# Mutating a minibinder against a bacterial MoaD family protein

The surface this minibinder covered on its target, a bacterial MoaD family protein, was a patch of β-sheet bearing phenylalanine and leucine side chains. Helices and loops around it supplied a mix of polar and charged groups, and the glycine-rich C-terminal tail ran along one side.

Target sequence: MDMKVKFFAYIRDYTNSREIEFGYCKTVRELLQRLCKKYGQKFKDRVFKGEELSGEVLILVNGRDIVHLNHLNTTLNEDDEICIFPVIAGG

Starting binder, 65 residues long: DKAIEGIISLMRYLRKQIDYYNYLKKLKEEEGSEDEEELEEEIRETKAVIEDLAEYIAEKIKKLQ

Co-folded model of the target and the binder:
């Protein structure tokens, strides 16, 4: 079973994809780390600052922001939908 | 209801993006053309986030039971 990962707005500039099917990851941290390996440093710099989230992306699991779940430790299921939006500075 | 709370949170985020878009448009009108290209790009990017987020929220609303 593959998870569905959707990329929005200028995140697509780094991924060249609107949506991908991605192999199962146990947690959001694992998912994001593997996506960083796939898409490279520019994607990584947007998503992480050190070992923590940068605050420059909004990450949804099945429509819910991970700050209302368990952040990077949020457990994922095989059919989950993950959405990654940019957070624009100034807000 | 968790679904409704999630939608409300996304609407707040959408509102912040719209406010930022309006700020950028006003900044463009007030400032000269210094970094005009960079400002124009940020306006386009912000609008794209607004459009994508609005579509996503609408999709979630349609799935409410």
């Amino acid at each position: 079973m593959d998870m569905k990962v959707k990329f929005f707005a200028y995140i697509r500039d780094y991924t060249n994809s609107r949506e991908i099917e991605f192999g199962y990851c146990k947690t959001v941290r694992e998912l994001l780390q593997r996506l960083c390996k796939k898409y490279g440093q520019k994607f990584k710099d947007r998503v992480f600052k050190g070992e923590e989230l940068s605050g420059e992306v909004l990450i949804l699991v099945n429509g819910r922001d991970i700050v209302h779940l368990n952040h990077l430790n949020t457990t994922l299921n095989e059919d989950d939908e993950i959405c990654i939006f940019p957070v624009i500075a100034g807000g | 209801d968790k679904a409704i709370e999630g939608i409300i949170s996304l609407m707040r985020y959408l509102r912040k993006q719209i406010d930022y878009y309006n700020y950028l448009k006003k900044l463009k009108e007030e400032e000269g053309s210094e970094d005009e290209e960079e400002l124009e790009e940020e306006i386009r990017e912000t609008k794209a986030v607004i459009e994508d987020l609005a579509e996503y929220i609408a999709e979630k609303i349609k799935k409410l039971q």

The binder met this surface with two helices. Each mutant was made from the baseline, meaning the best design up to that point, and compared with it. All structures and effects on binding here are a model's predictions, presumably reasonable but not measured.

## D52I

For the D52I mutant, binding was expected to be weaker than the baseline's. Asp52, on the binder's second helix, had rested against the target's Phe8, hydrogen-bonded to the backbone of its Ala9 and formed a salt bridge with its Arg12. Isoleucine can make neither polar interaction, which probably explains why no reliable bound structure emerged. The starting design remained the baseline.

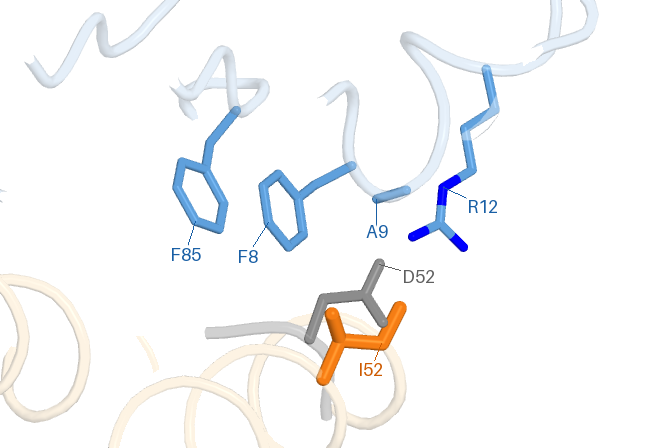
D52I, with the old side chain in gray, the new one in orange, and target residues Phe8, Ala9, Arg12 and Phe85 in blue. Throughout, dashed lines are the polar contacts of just the one model drawn; the discussion ignores those that don't recur across predictions.

## D52E/L53K

The call for D52E/L53K was that predicted binding went down. Glutamate kept the charge of binder Asp52 on a longer side chain, while lysine put a charge where binder Leu53 had lain against target Phe85. The binder could not be placed with confidence. A misplaced carboxylate, a buried lysine or both could have been responsible, and neither mutation was kept.

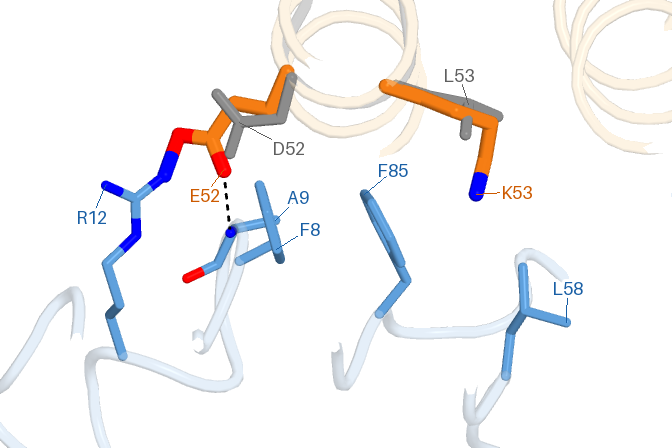
D52E/L53K with target residues Phe8, Ala9, Arg12, Leu58 and Phe85.

## L53Y

As a result of L53Y, modelled affinity was neither clearly gained nor lost. Tyrosine preserved the contact with target Phe85 and also reached target Leu58, while binder Tyr13 picked up a hydrogen bond to target Asp65. The sheet apparently had room for an aromatic ring, but the added contacts brought no evident benefit, so the binder kept Leu53.

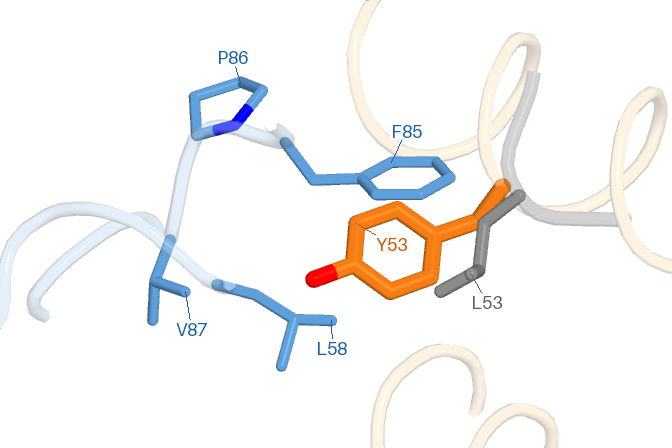
L53Y with target residues Leu58, Phe85, Pro86 and Val87.

## E45Q

According to the prediction, E45Q made the binder much better at holding the target. Glu45, on the binder's second helix, had leaned on target Tyr10 with its negative charge close to target Asp13. Glutamine has nearly the same shape but is neutral, so it kept the ring contact and presumably relieved the repulsion.

Elsewhere, binder Val49 gained a contact with target Tyr10, and binder Tyr13 formed a hydrogen bond to target Asp65. E45Q became the baseline.

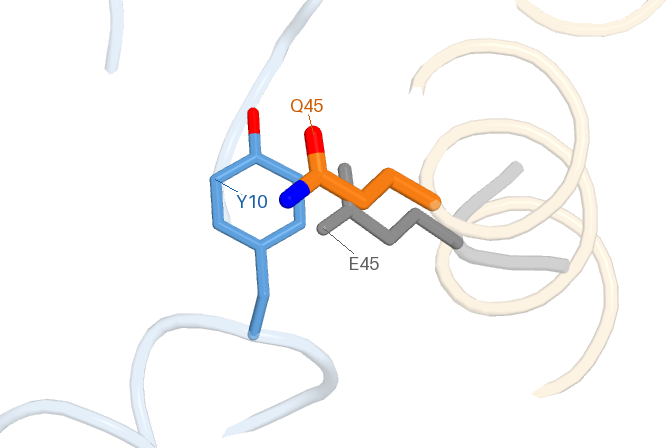
E45Q beside target Tyr10.

## Q45L/D52L

The computed verdict on Q45L/D52L was a large loss. Leucines replaced binder Gln45, next to target Tyr10, and binder Asp52, the partner of target Ala9 and Arg12, leaving no trustworthy model of the complex. The earlier D52I result made the missing aspartate a likely culprit, though Q45L may have contributed. The pair was dropped.

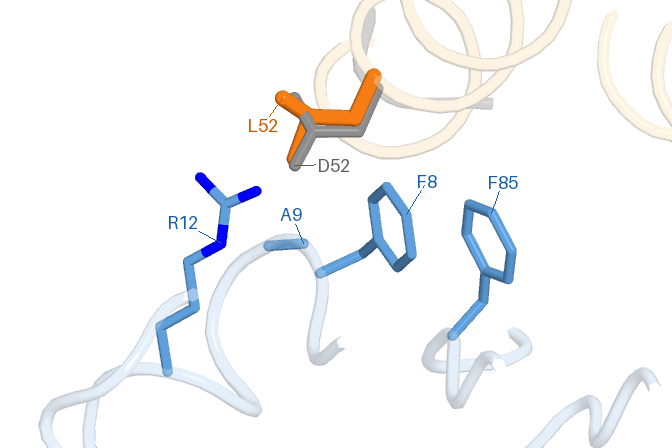
D52L with target residues Phe8, Ala9, Arg12 and Phe85.

## D52S/L53Q

For D52S/L53Q, binding was expected to be far weaker than the baseline's, and the binder's position became uncertain. Serine is polar, but it lacks the charge that binder Asp52 had offered target Arg12. Glutamine brought an amide to the spot where binder Leu53 had covered target Phe85. Either change could have been costly, and neither was carried forward.

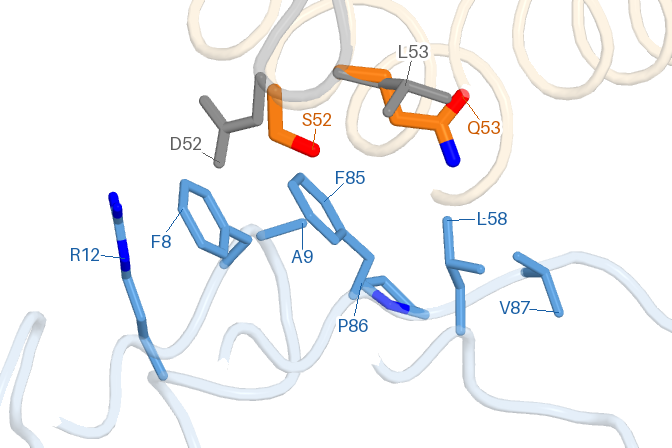
D52S/L53Q with target residues including Phe8, Ala9, Arg12, Leu58 and Phe85.

## S9H/A48S

The call for S9H/A48S was that predicted binding went up. On the binder's first helix, Ser9 had hydrogen-bonded to target His68. The larger histidine lay against both His68 and Asp65 of the target and hydrogen-bonded to the aspartate, which lost its bond to binder Tyr13.

On the second helix, binder Ala48 had only grazed target Ala9, and serine did little more, brushing target Ala9 and Tyr10. The contacts changed more around the histidine, but neither mutation was tested alone. Both entered the baseline.

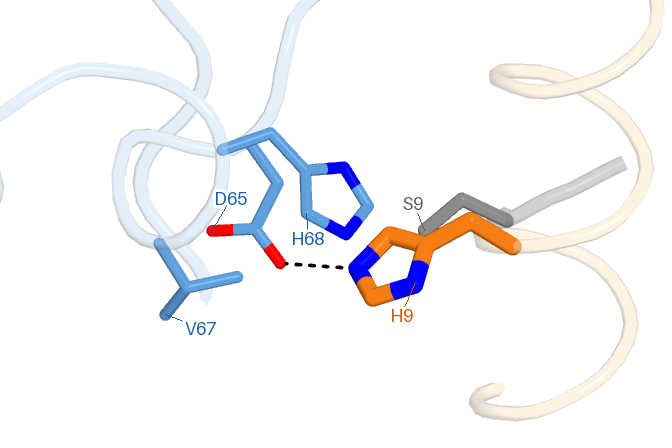
S9H with target residues Asp65, Val67 and His68.

## Q45V

With Q45V, modelled affinity for the target fell. Valine touched target Tyr10 just as glutamine had, so the contacts did not explain the drop. Being uncharged was evidently not enough here. Perhaps the short, β-branched valine fitted the ring less well or suited the helix poorly. The binder retained Gln45.

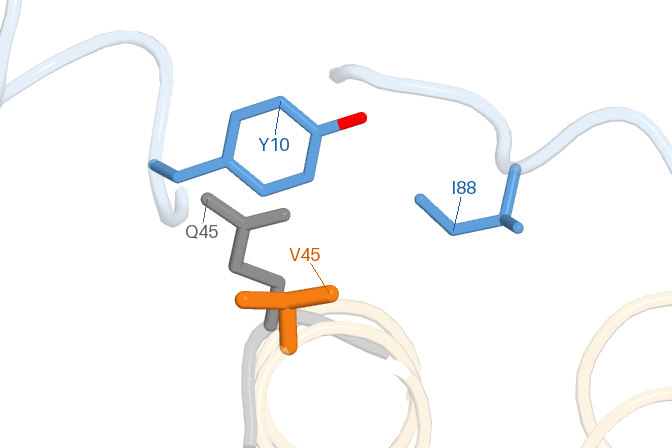
Q45V with target residues Tyr10 and Ile88.

## G6D

According to the prediction, G6D improved the binder's hold on the target. Gly6, in the binder's first helix, had made no consistent contact. Aspartate reached target Arg64, lying against this loop residue and forming a salt bridge. Farther along the helix, binder Lys16 now touched target Gly90 and hydrogen-bonded to its backbone.

The new charge pair was the likeliest reason for the gain, though replacing a flexible glycine may also have steadied the helix. G6D joined the baseline.

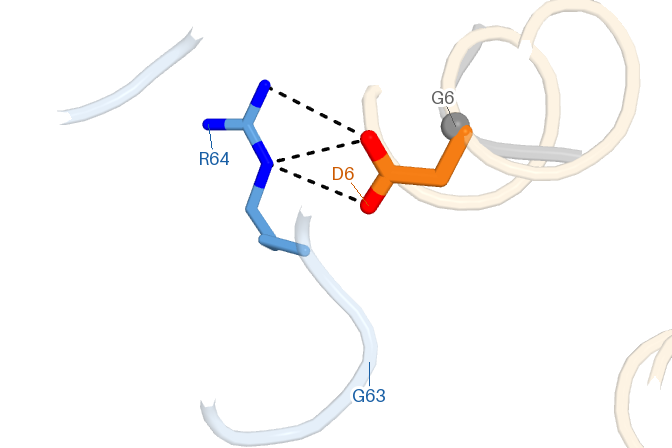
G6D with target residues Gly63 and Arg64.

## K2Q

The computed verdict on K2Q was neutral. Binder Lys2 had held a positive charge near target Arg64, and glutamine replaced that pairing with an uncharged contact. Any repulsion may have been mild to begin with, since a lysine at the end of a helix can often swing into solvent. The baseline was unchanged.

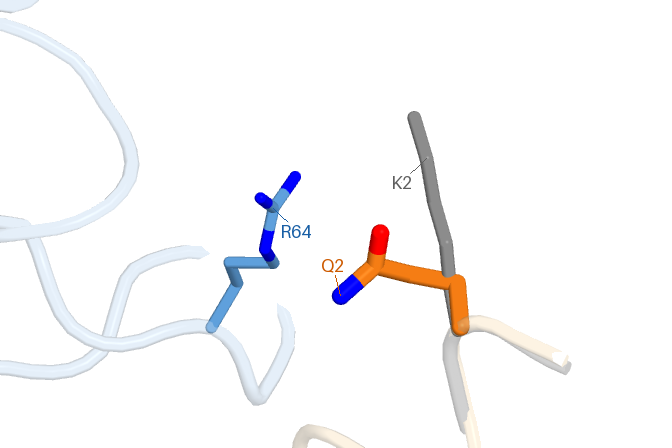
K2Q beside target Arg64.

## K2Q/K16E

For K2Q/K16E, binding was expected to be on par with the baseline's. Binder Gln2 again settled against target Arg64. At binder position 16, glutamate gave up lysine's hydrogen bond to target Gly90 and only skimmed that residue and target Ile88. Either the bond was worth little or the two mutations offset each other. Neither was adopted.

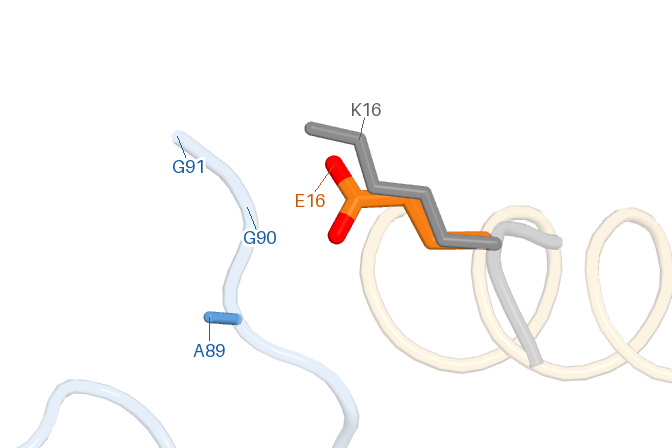
K16E with target residues Ala89, Gly90 and Gly91.

## L10A/L53Q

The call for L10A/L53Q was that predicted binding dropped sharply, with no dependable placement of the binder. Its Leu10 had covered target Leu58 and Leu60, and its Leu53 had covered target Phe85. Shrinking one leucine and making the other polar probably undermined the hydrophobic center of the interface from both helices, although their shares could not be separated. Both leucines stayed.

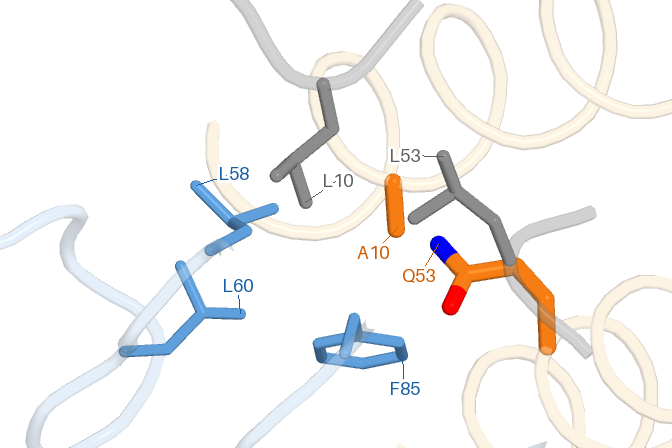
L10A/L53Q with target residues Leu58, Leu60 and Phe85.

## K16E/K60R

After K16E/K60R, modelled affinity stood about where it had been. Binder position 16 lost its hydrogen bond to target Gly90 and made only glancing contact with the tail. Binder Lys60 had paired with target Glu81 in the starting design but by now merely brushed target Gly63. Arginine sat more closely against that glycine and hydrogen-bonded to its backbone. The changes may have cancelled, or both may have been minor, and the baseline held.

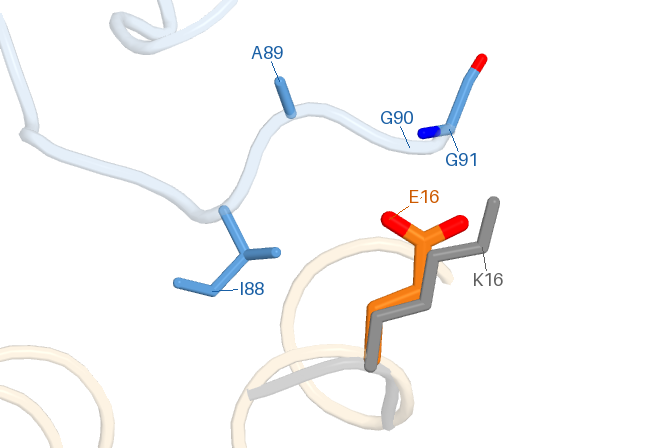
K16E with target residues Ile88, Ala89, Gly90 and Gly91.

## K60R

According to the prediction, K60R alone left the binder no better or worse at holding the target. Arginine again made fuller contact with target Gly63 than lysine had, this time without the hydrogen bond. Extra contact with this loop seemed to count for little, and the mutation was set aside.

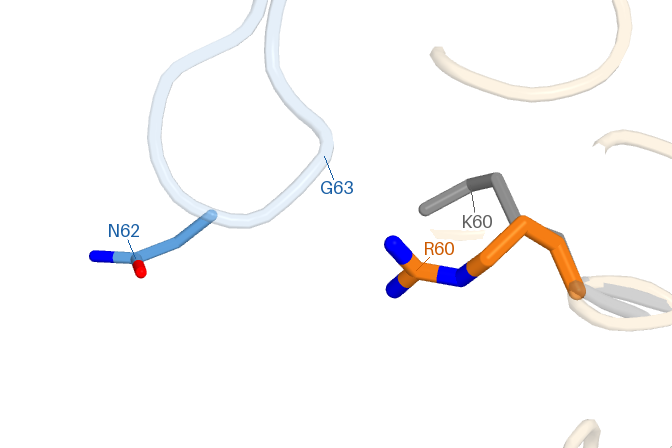
K60R with target residues Asn62 and Gly63.

## K25Q/S33A

For K25Q/S33A, the computed verdict was a draw. Binder Lys25 lay in the first helix and Ser33 in the loop between the helices. Neither position engaged the target consistently before or after mutation, which fitted the flat result. The baseline stayed as it was.

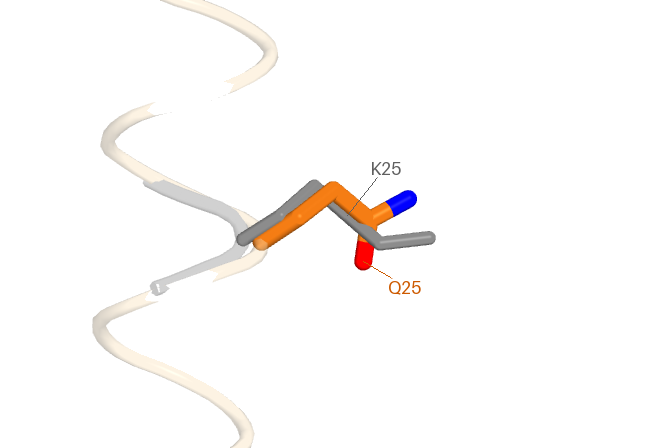
K25Q, with no target residue close enough to be drawn.

## K16E

For K16E on its own, binding was expected to roughly match the baseline's. Glutamate stayed against target Gly90, and the backbone hydrogen bond moved to target Gly91. Tolerance of a full charge reversal, here and in both double mutants, suggested that the target's tail had little preference for the charge at this position. The binder kept Lys16.

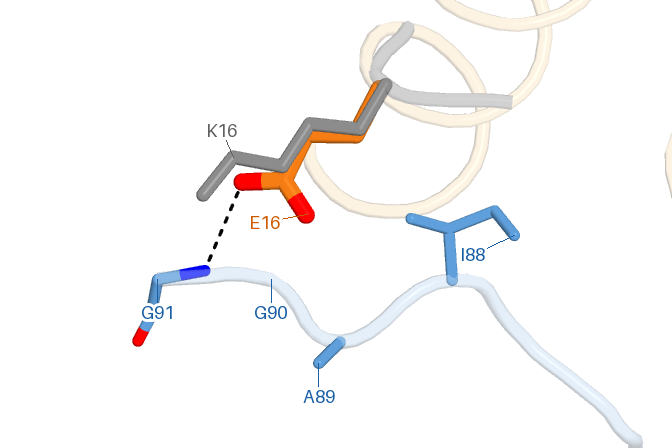
K16E alongside target residues Ile88, Ala89, Gly90 and Gly91.

## K2Q/Q65N

The call for K2Q/Q65N was that predicted binding stayed flat. Binder Gln2 once more met target Arg64, while position 65, at the binder's C-terminus, had no lasting target contact with either side chain. Binder Lys16 lost its hydrogen bond to target Gly90, another hint that this bond was dispensable. Neither mutation was retained.

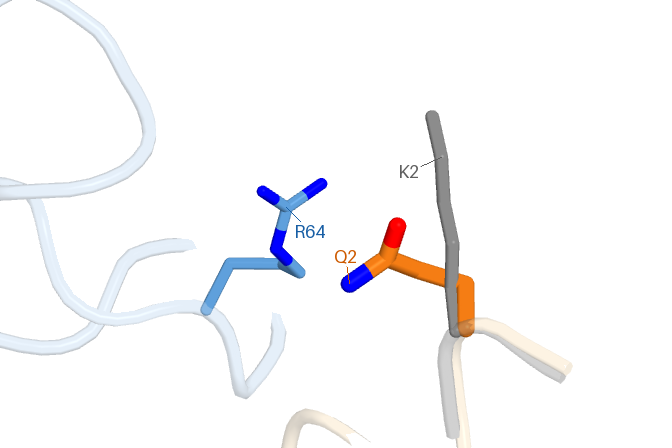
K2Q with target Arg64.

## L53V

As a result of L53V, a great deal of modelled affinity was lost. Valine still touched target Phe85, but the first helix's contacts changed. Binder Leu10 came away from target Leu58, and binder Lys16 let go of target Gly90, which met binder Tyr20 instead.

Since the larger tyrosine had been tolerated in the starting design, valine may have been too short, or too awkward in a helix, to keep the binder seated on the sheet. The mutation was discarded.

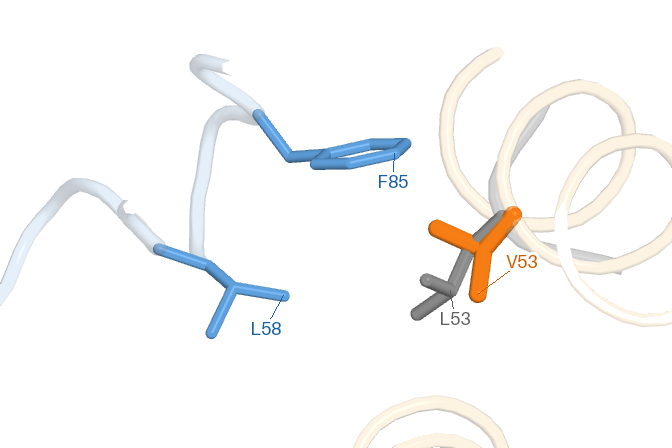
L53V with target residues Leu58 and Phe85.

## G6D/S9H/E45Q/A48S together

The best design overall carried G6D/S9H/E45Q/A48S. It was predicted to bind far better than the starting design, and its interface was modelled with confidence.

Final sequence: DKAIEDIIHLMRYLRKQIDYYNYLKKLKEEEGSEDEEELEEEIRQTKSVIEDLAEYIAEKIKKLQ

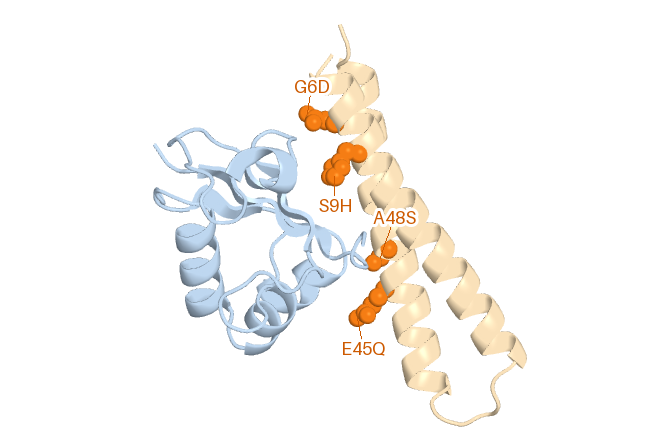
The whole final complex, with the target in pale blue, the binder in pale orange and the side chains that differ from the start as orange spheres.

## What this target wants from a binder

The predictions favored substantial hydrophobic side chains over the target's sheet. Binder Leu10, Tyr13, Leu53 and Tyr56 together covered target Phe8, Leu58, Leu60, Cys83 and Phe85. The evidence was clearest at binder position 53, which accepted leucine or tyrosine but fared badly with valine. Binder Leu10 was changed only in a pair, and the two tyrosines were never mutated.

Around that center, the predictions favored polar groups matched to their neighbors. Binder Asp52 met the target's Arg12 and Ala9 backbone, and every mutant lacking it did worse, although only D52I isolated the position. Binder Asp6 paired with target Arg64, and glutamine was preferred at binder position 45, beside target Tyr10 and Asp13. Binder His9, against target Asp65 and His68, was favored in combination with A48S.

The changes to avoid, on these predictions, were replacing the binder's Asp52, putting glutamate or valine at its position 45, and shortening its Leu53 or, probably, making that residue polar. The substitutions tried at binder positions 2, 16, 25, 33, 60 and 65 made little predicted difference.